Biochemist: The target is an HPt domain-containing protein from Candidatus Brocadiales.

Target sequence: MKANSNDIANYSEEKAQEENMVFDKNEALEIIEDDEEFLKELAEIFINDAPEQMSEIKEAVYSRNSKDLTSSAHKLKGAVACFGEKAAFKATWKLEIMGRENRLDDVEETYEVLVREAERLVNALREFVRN

Starting nanobody sequence: EVQLVESGGGLVQAGGSLRLSCAASGSTFRILQSRWYRQAPGKQRELVASISIRGRIKYVDSVKGRFTISRDNAENTLYLQMNSLKPEDTAVYYCWDFIEGDTPTSYWGQGTQVTVSS

A model of the two together, with the target as the first chain:
Amino acid sequence: MKANSNDIANYSEEKAQEENMVFDKNEALEIIEDDEEFLKELAEIFINDAPEQMSEIKEAVYSRNSKDLTSSAHKLKGAVACFGEKAAFKATWKLEIMGRENRLDDVEETYEVLVREAERLVNALREFVRN
Amino acid sequence: EVQLVESGGGLVQAGGSLRLSCAASGSTFRILQSRWYRQAPGKQRELVASISIRGRIKYVDSVKGRFTISRDNAENTLYLQMNSLKPEDTAVYYCWDFIEGDTPTSYWGQGTQVTVSS
Repeated sequence: MKANSNDIANYSEEKAQEENMVFDKNEALEIIEDDEEFLKELAEIFINDAPEQMSEIKEAVYSRNSKDLTSSAHKLKGAVACFGEKAAFKATWKLEIMGRENRLDDVEETYEVLVREAERLVNALREFVRN
Repeated sequence: EVQLVESGGGLVQAGGSLRLSCAASGSTFRILQSRWYRQAPGKQRELVASISIRGRIKYVDSVKGRFTISRDNAENTLYLQMNSLKPEDTAVYYCWDFIEGDTPTSYWGQGTQVTVSS
């Protein structure tokens, strides 16, 4: 199920105090049908894969390569989706759309949001895996 | 889009063996976990076995030591080797894959009948 523009618009008023939620364990467990050991396994995979996936996005952003941006953002979007449709997911999805539409005017700004939110997600997932 | 197709079911005498297969169509997706479920007449569907992308395997107690789940990643095919079958194993068996794609989602097969006669 994809996020759409209406979901993004509905975020602004009711979800403001929840924007800092980076990883919602209960929402993630619903996606994978309540298998917490599997969710920890996915978290470990993402933590290990994230540096390379972020490097691919960085290169696409700075080279203004819309095709590489589309494919690398699509890959990261899939990887983060099982942890909930939170800030990292939304930033990645926005980058994918920018690449797909070849509309790169604000791409560095969106990329910087992704860098911050991916780091926050990785940190939350490390804490989750330790518990 | 992913389609799952089970095969290998049938009628077998108690003590016999069957091997179920579940073929996933498409080769560009990553399967994060696979499961076999079964549903006997008049009962709720129950998990039988699961295998994750990292190879973590789980079984329901009633099949431990008799059933073996495995996956051929090159062929995108999930297997359930069922040995020492008992009449209580009679059920429709379903495969289930959780797949990474545009949005991670689960897919169900159509089911294959296993009937174990005494």

All structures and binding outcomes here are computed predictions, with no experiment behind them.

What does K58Y+E100Q+T103S do, numbering sequentially along each chain?

Structural biologist: Predicted affinity hardly changes, so the starting nanobody, which cannot be placed reliably on the target, remains the reference. In the variant, Gln100 and Ser103 of CDR3 only graze the target's Ala79 and Gly78, respectively, while Tyr58 in CDR2 finds no lasting partner.

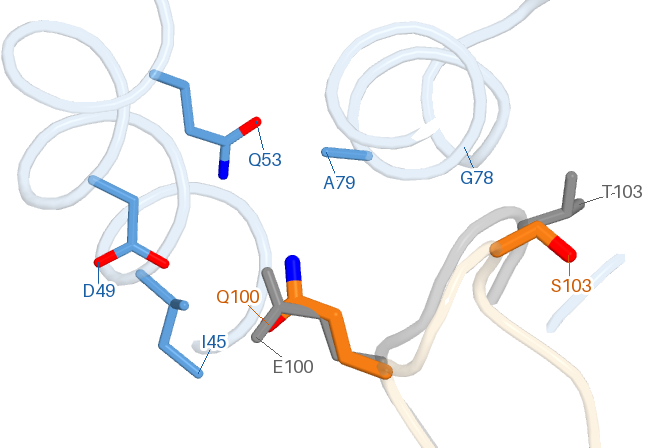
E100Q and T103S near target Gly78 and Ala79, with the old binder laid onto the new pose, old side chains gray, new ones orange and target residues blue. Dashes in these pictures mark polar contacts in a single prediction; the text goes by what most predictions agree on, which may be fewer bonds.

Biochemist: What about R35F+S52D+G55A?

Structural biologist: That is expected to reduce affinity. CDR1 loses a positive charge, and CDR2 gains a negative one and a methyl group. This may suit an acidic target poorly, but neither design has a dependable pose to show it.

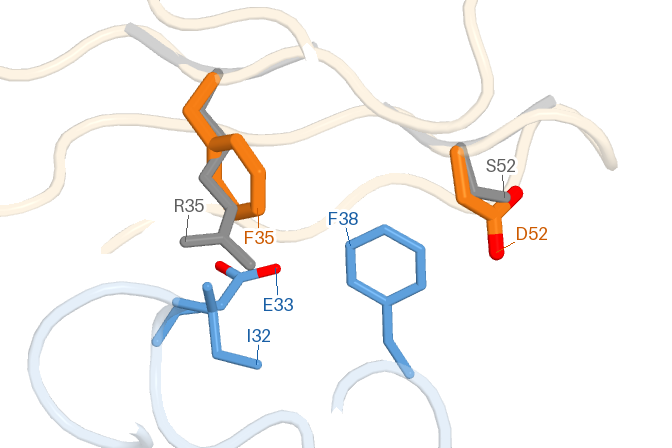
R35F and S52D near target Ile32, Glu33 and Phe38, with the old binder laid onto the new pose.

Biochemist: And Q33E+F98I+T103I?

Structural biologist: The modelled interaction gets weaker. The design adds an acid to CDR1 and puts branched hydrophobic side chains into CDR3. Its placement stays uncertain, so I cannot single out a mutation.

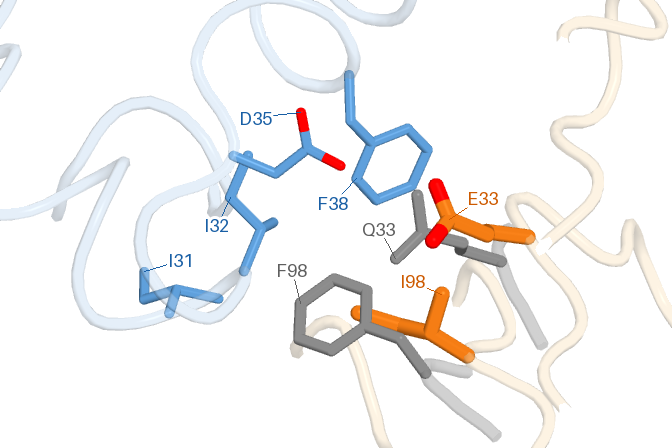
F98I and Q33E with target Ile31, Ile32, Asp35 and Phe38.

Biochemist: How does E100L fare alone?

Structural biologist: Affinity is expected to stay about level. The binder's Leu100 brushes the target's Gly78 and Ala79. A nonpolar side chain is a reasonable neighbor for these small residues, but so light a touch apparently adds little.

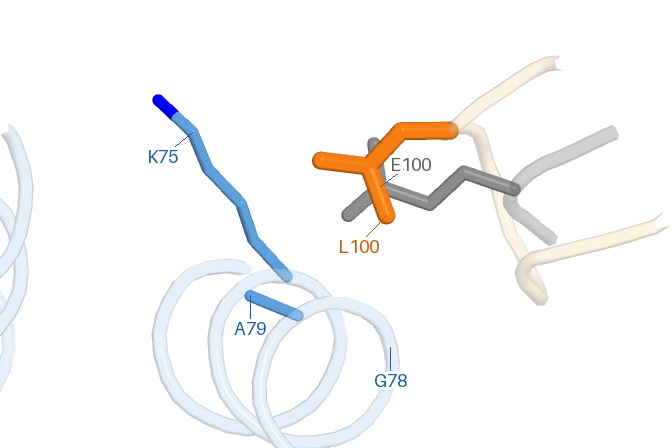
E100L with target Lys75, Gly78 and Ala79.

Biochemist: What happens with R35Y+I53V+E100D?

Structural biologist: We would expect lower affinity. CDR1 trades arginine for an aromatic ring, while side chains in CDR2 and CDR3 shorten. No reliable contacts explain the drop, though both designs so far that replace the binder's Arg35 fare worse.

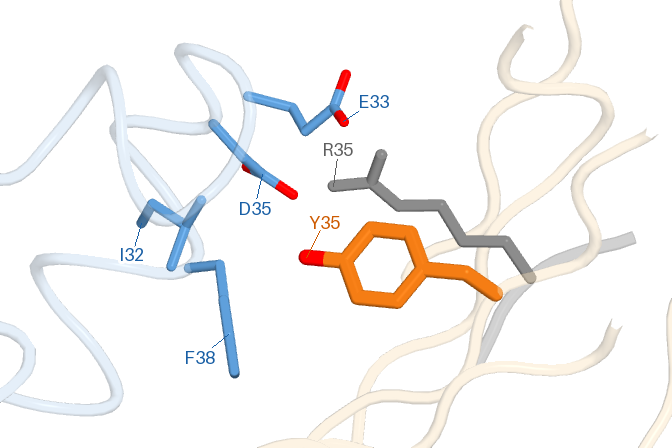
R35Y with target Ile32, Glu33, Asp35 and Phe38.

Biochemist: Take R30S+Q33N+T103Y.

Structural biologist: Here the modelled interaction weakens. CDR1 gets shorter polar side chains and CDR3 a bulky ring, but with no settled pose the cause is unclear.

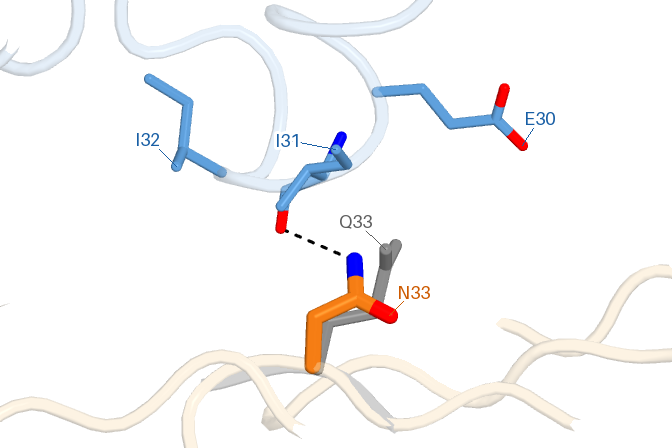
Q33N near target Glu30, Ile31 and Ile32, with the old binder laid onto the new pose.

Biochemist: What does R30Y do by itself?

Structural biologist: It leaves predicted affinity much as it is. Exchanging this CDR1 charge for an aromatic ring still gives no trustworthy binding geometry.

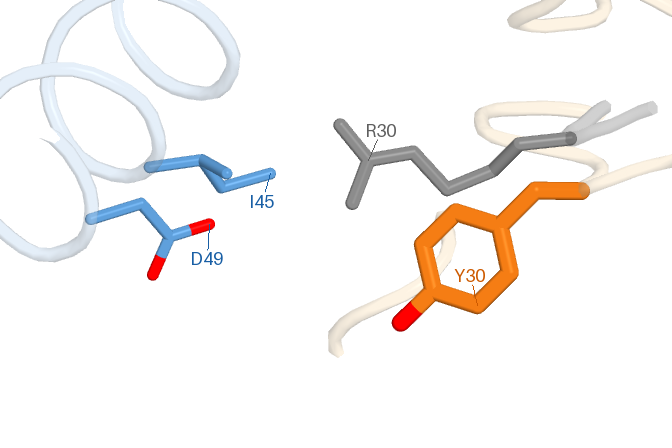
R30Y with target Ile45 and Asp49.

Biochemist: And E100G+D102E?

Structural biologist: The modelled interaction holds roughly steady. CDR3 loses one acidic side chain and lengthens another, and the binder's position remains unresolved.

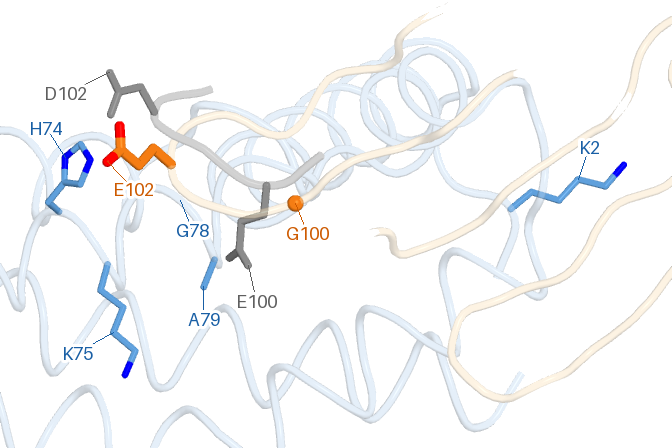
D102E and E100G with target His74, Lys75, Gly78 and Ala79.

Biochemist: How about I53V+E100Y+D102S?

Structural biologist: No real change in affinity is expected, so we keep the starting reference. The binder's Tyr100 does rest against the target's Ala79 and Cys82, its Ser102 lies against His74, and its Val53 skims Glu41 and Ile45. Plausible contacts alone need not make a better design.

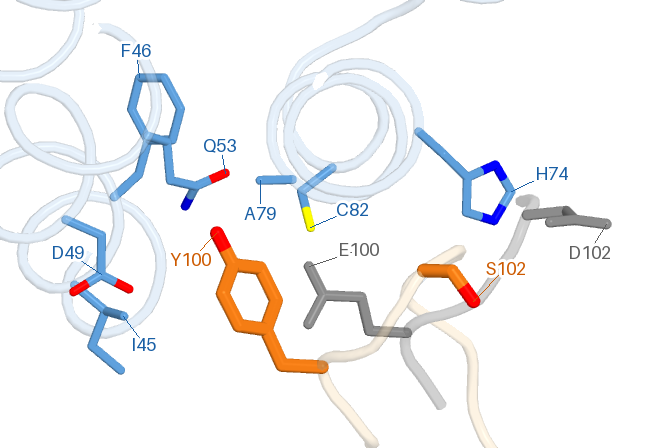
E100Y and D102S with target residues including His74, Ala79 and Cys82.

Biochemist: What is the effect of T103G?

Structural biologist: It is expected to enhance affinity, and it becomes the reference. The binder now has a defined pose, with its Gly103 just reaching the target's Gly78. So faint a contact hardly explains the gain. Perhaps losing the branched threonine lets CDR3 bend or approach the helix more easily. That would fit the unchanged result with serine and the poorer ones with isoleucine and tyrosine, though those came with other mutations.

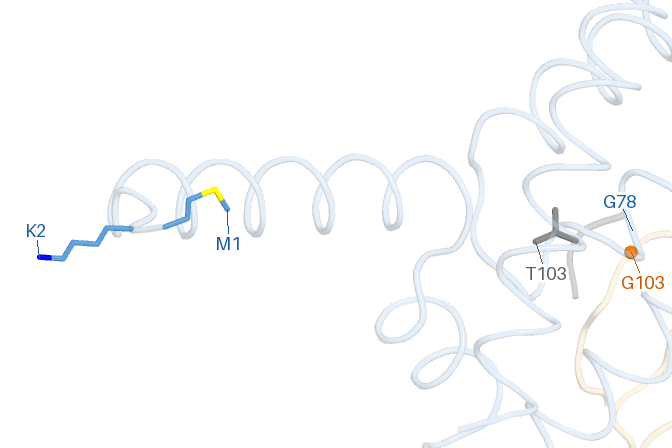
T103G with target Met1, Lys2 and Gly78.

Biochemist: On that background, what does L32P+E100D do?

Structural biologist: The modelled interaction gets weaker. In the reference, Leu32 of CDR1 nestles against the target's Phe38 and Leu42, while the binder's Glu100 sits near a like charge, the target's Asp49. The variant has no reliable pose. Proline may disturb the loop and its hydrophobic packing, and aspartate retains the negative charge, but their effects cannot be separated.

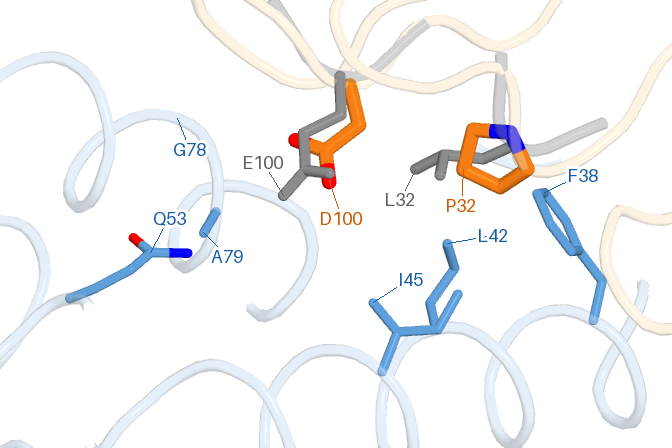
L32P and E100D with target residues including Phe38, Leu42, Gly78 and Ala79.

Biochemist: And R35D+I53V+R56K?

Structural biologist: Expect a large reduction in affinity. The reference's Arg35 forms a salt bridge with the target's Glu33 and a hydrogen bond to the backbone of its Ile32. The binder's Arg56 pairs with Glu37 and Glu41, and its Ile53 lightly meets Glu41 and Ile45. The variant can no longer be placed with confidence. Putting aspartate opposite a glutamate is a likely problem, and lysine may not span neighboring acids as arginine does, but neither is tested alone.

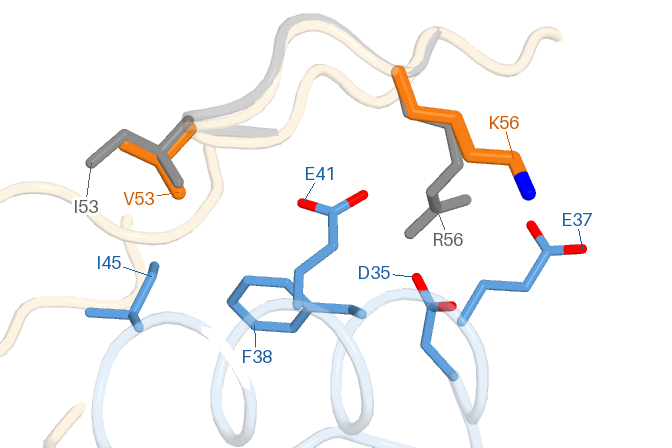
R56K and I53V near target Glu37, Glu41 and Ile45, with the variant laid onto the earlier design's pose.

Biochemist: What comes of S52T+F98L+T105K?

Structural biologist: The modelled interaction grows stronger, making this the reference. The binder's Thr52 keeps serine's hydrogen bond to the target's Glu41 and adds packing against Glu41 and Phe38, plausibly through its extra methyl group. Next door, the binder's Ile53 settles onto the target's Ile45.

There are losses too. The binder's Phe98 lies against the target's Ile31, Ile32 and Phe38, whereas Leu98 keeps only Phe38. Hydrogen bonds also disappear from binder Gln33, Arg35 and Tyr37 to target Asp35, the Ile32 backbone and Glu33, respectively. Neither Thr105 nor Lys105 in CDR3 makes a persistent contact. A closer CDR2 fit may outweigh the losses, but the credit belongs to the set.

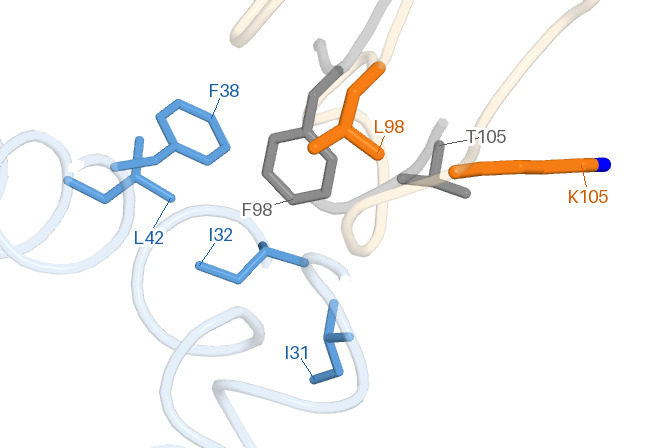
F98L and T105K with target Ile31, Ile32, Phe38 and Leu42.

Biochemist: What about T52Y+I53P?

Structural biologist: Together they are expected to reduce affinity. The binder's Tyr52 still lies against the target's Phe38 and Glu41, but its hydrogen bond goes to Asp35 instead of Glu41. The binder's Pro53 keeps Ile45 and adds Phe38, while its Leu32 loses Phe38. I infer that a larger ring and a more constrained backbone rearrange the packing without improving it.

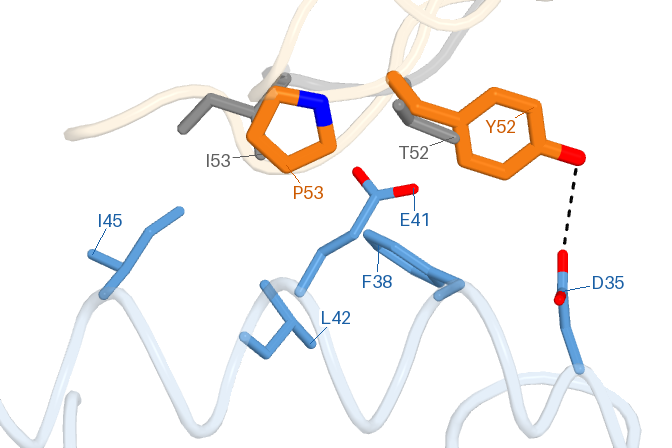
T52Y and I53P with target Asp35, Phe38, Glu41, Leu42 and Ile45.

Biochemist: How does G101S do?

Structural biologist: The modelled interaction becomes weaker, so the reference stands. Gly101 in CDR3 grazes the target's Gly78, and Ser101 grazes both Gly78 and His74. Those contacts do not account for the decline.

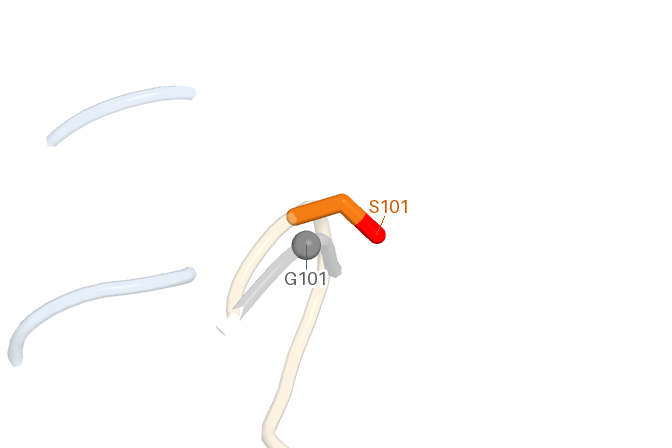
G101S, with no target residue close enough to be drawn.

Biochemist: And L32D+R56K+P104V?

Structural biologist: Predicted affinity falls sharply. The reference packs Leu32 against the target's Phe38 and Leu42, and Pro104 against the target's Ile31 and Cys82, while its Arg56 bridges Glu37 and Glu41. The variant has no dependable pose. A charge in place of hydrophobic leucine could be costly, as could losing proline's hold on the CDR3 backbone or arginine's broad charged tip.

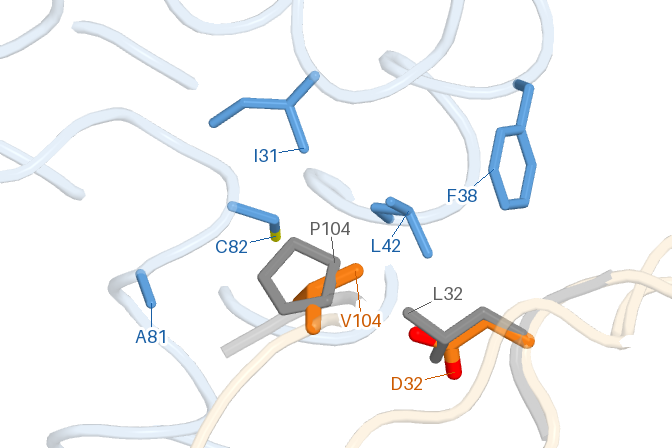
P104V and L32D near target Ile31, Phe38, Leu42 and Cys82, with the variant laid onto the earlier design's pose.

Biochemist: What does Q33D+R56W+G101A give?

Structural biologist: A much weaker modelled interaction. In the reference, Gln33 leans on the target's Phe38, Gly101 skims the target's Gly78, and Arg56 pairs with the glutamates. The variant's placement is uncertain. Tryptophan cannot form salt bridges, and aspartate adds negative charge near an acidic loop, so either could contribute.

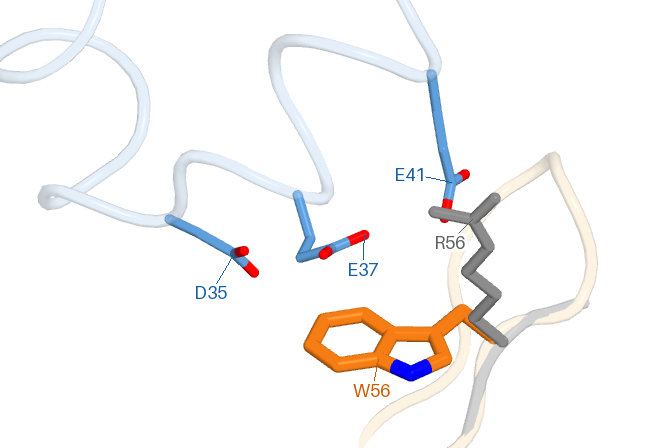
R56W near target Asp35, Glu37 and Glu41, with the variant laid onto the earlier design's pose.

Biochemist: What about R30I+G101S?

Structural biologist: This pair is expected to enhance affinity greatly, and it becomes the reference. The binder's Arg30 gives up a salt bridge with the target's Asp49, and Ile30 has no stable partner. Where Gly101 only brushes the target's Gly78, Ser101 makes a backbone hydrogen bond to His74.

Elsewhere, the binder's Gln33 gains a hydrogen bond to the target's Asp34. The binder's Arg35 moves its salt bridge from Glu33 to Asp34 and hydrogen-bonds to the Glu33 backbone, while the binder's Leu32 leaves Phe38. Since G101S alone lowers predicted affinity, R30I makes the difference when serine is present, perhaps by letting the loops reseat. R30I alone is untested.

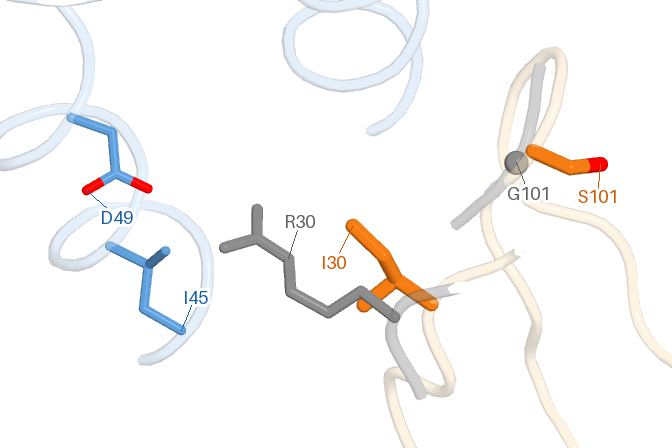
G101S and R30I with target Ile45 and Asp49.

Biochemist: Which design is best overall?

Structural biologist: That one, which carries R30I+S52T+F98L+G101S+T103G+T105K. Its modelled interaction is far stronger than the starting nanobody's, and its interface is predicted with confidence.

Its sequence is: EVQLVESGGGLVQAGGSLRLSCAASGSTFIILQSRWYRQAPGKQRELVASITIRGRIKYVDSVKGRFTISRDNAENTLYLQMNSLKPEDTAVYYCWDLIESDGPKSYWGQGTQVTVSS

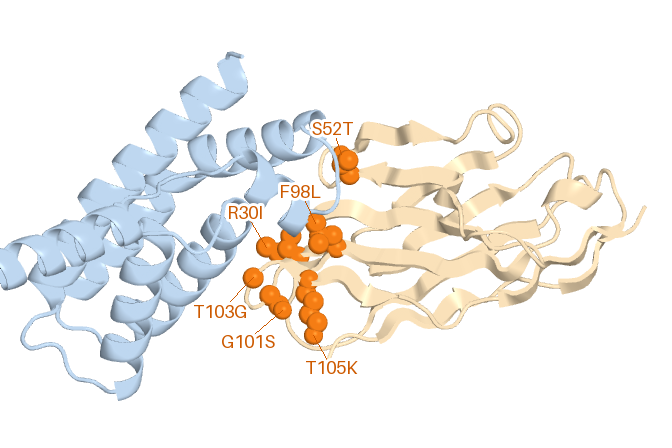
The whole final complex, with the target pale blue, the binder pale orange and side chains that differ from the start as orange spheres.

Biochemist: So what does this target want from a binder?

Structural biologist: The predictions favor positive and polar side chains facing its acids. The binder's Arg35 and Gln33 engage target Asp34, Lys58 pairs with Asp35, Arg56 with Glu37 and Glu41, and Arg54 with Glu44. The binder's Trp96 and Ser106 meet the target's Glu33.

Alongside these, they favor modestly sized side chains on the hydrophobic helical surface. The binder's Leu98 covers target Ile32 and Phe38, Ile53 covers Ile45, and Pro104 covers Ile31, Ala81 and Cys82. The binder's Thr52 both packs against Phe38 and hydrogen-bonds to Glu41.

In CDR3 they favor glycine at 103, and serine at 101 when paired with isoleucine at 30 in CDR1. An acid has a place at binder position 102, where aspartate pairs with the target's Lys77.

They argue against replacing the binder's Arg35 or Arg56, putting acids at its positions 32, 33 or 35, introducing proline at 32 or 53, or adding bulk at 103 or a ring at 52. Those warnings all come from combined mutations, so each is tentative.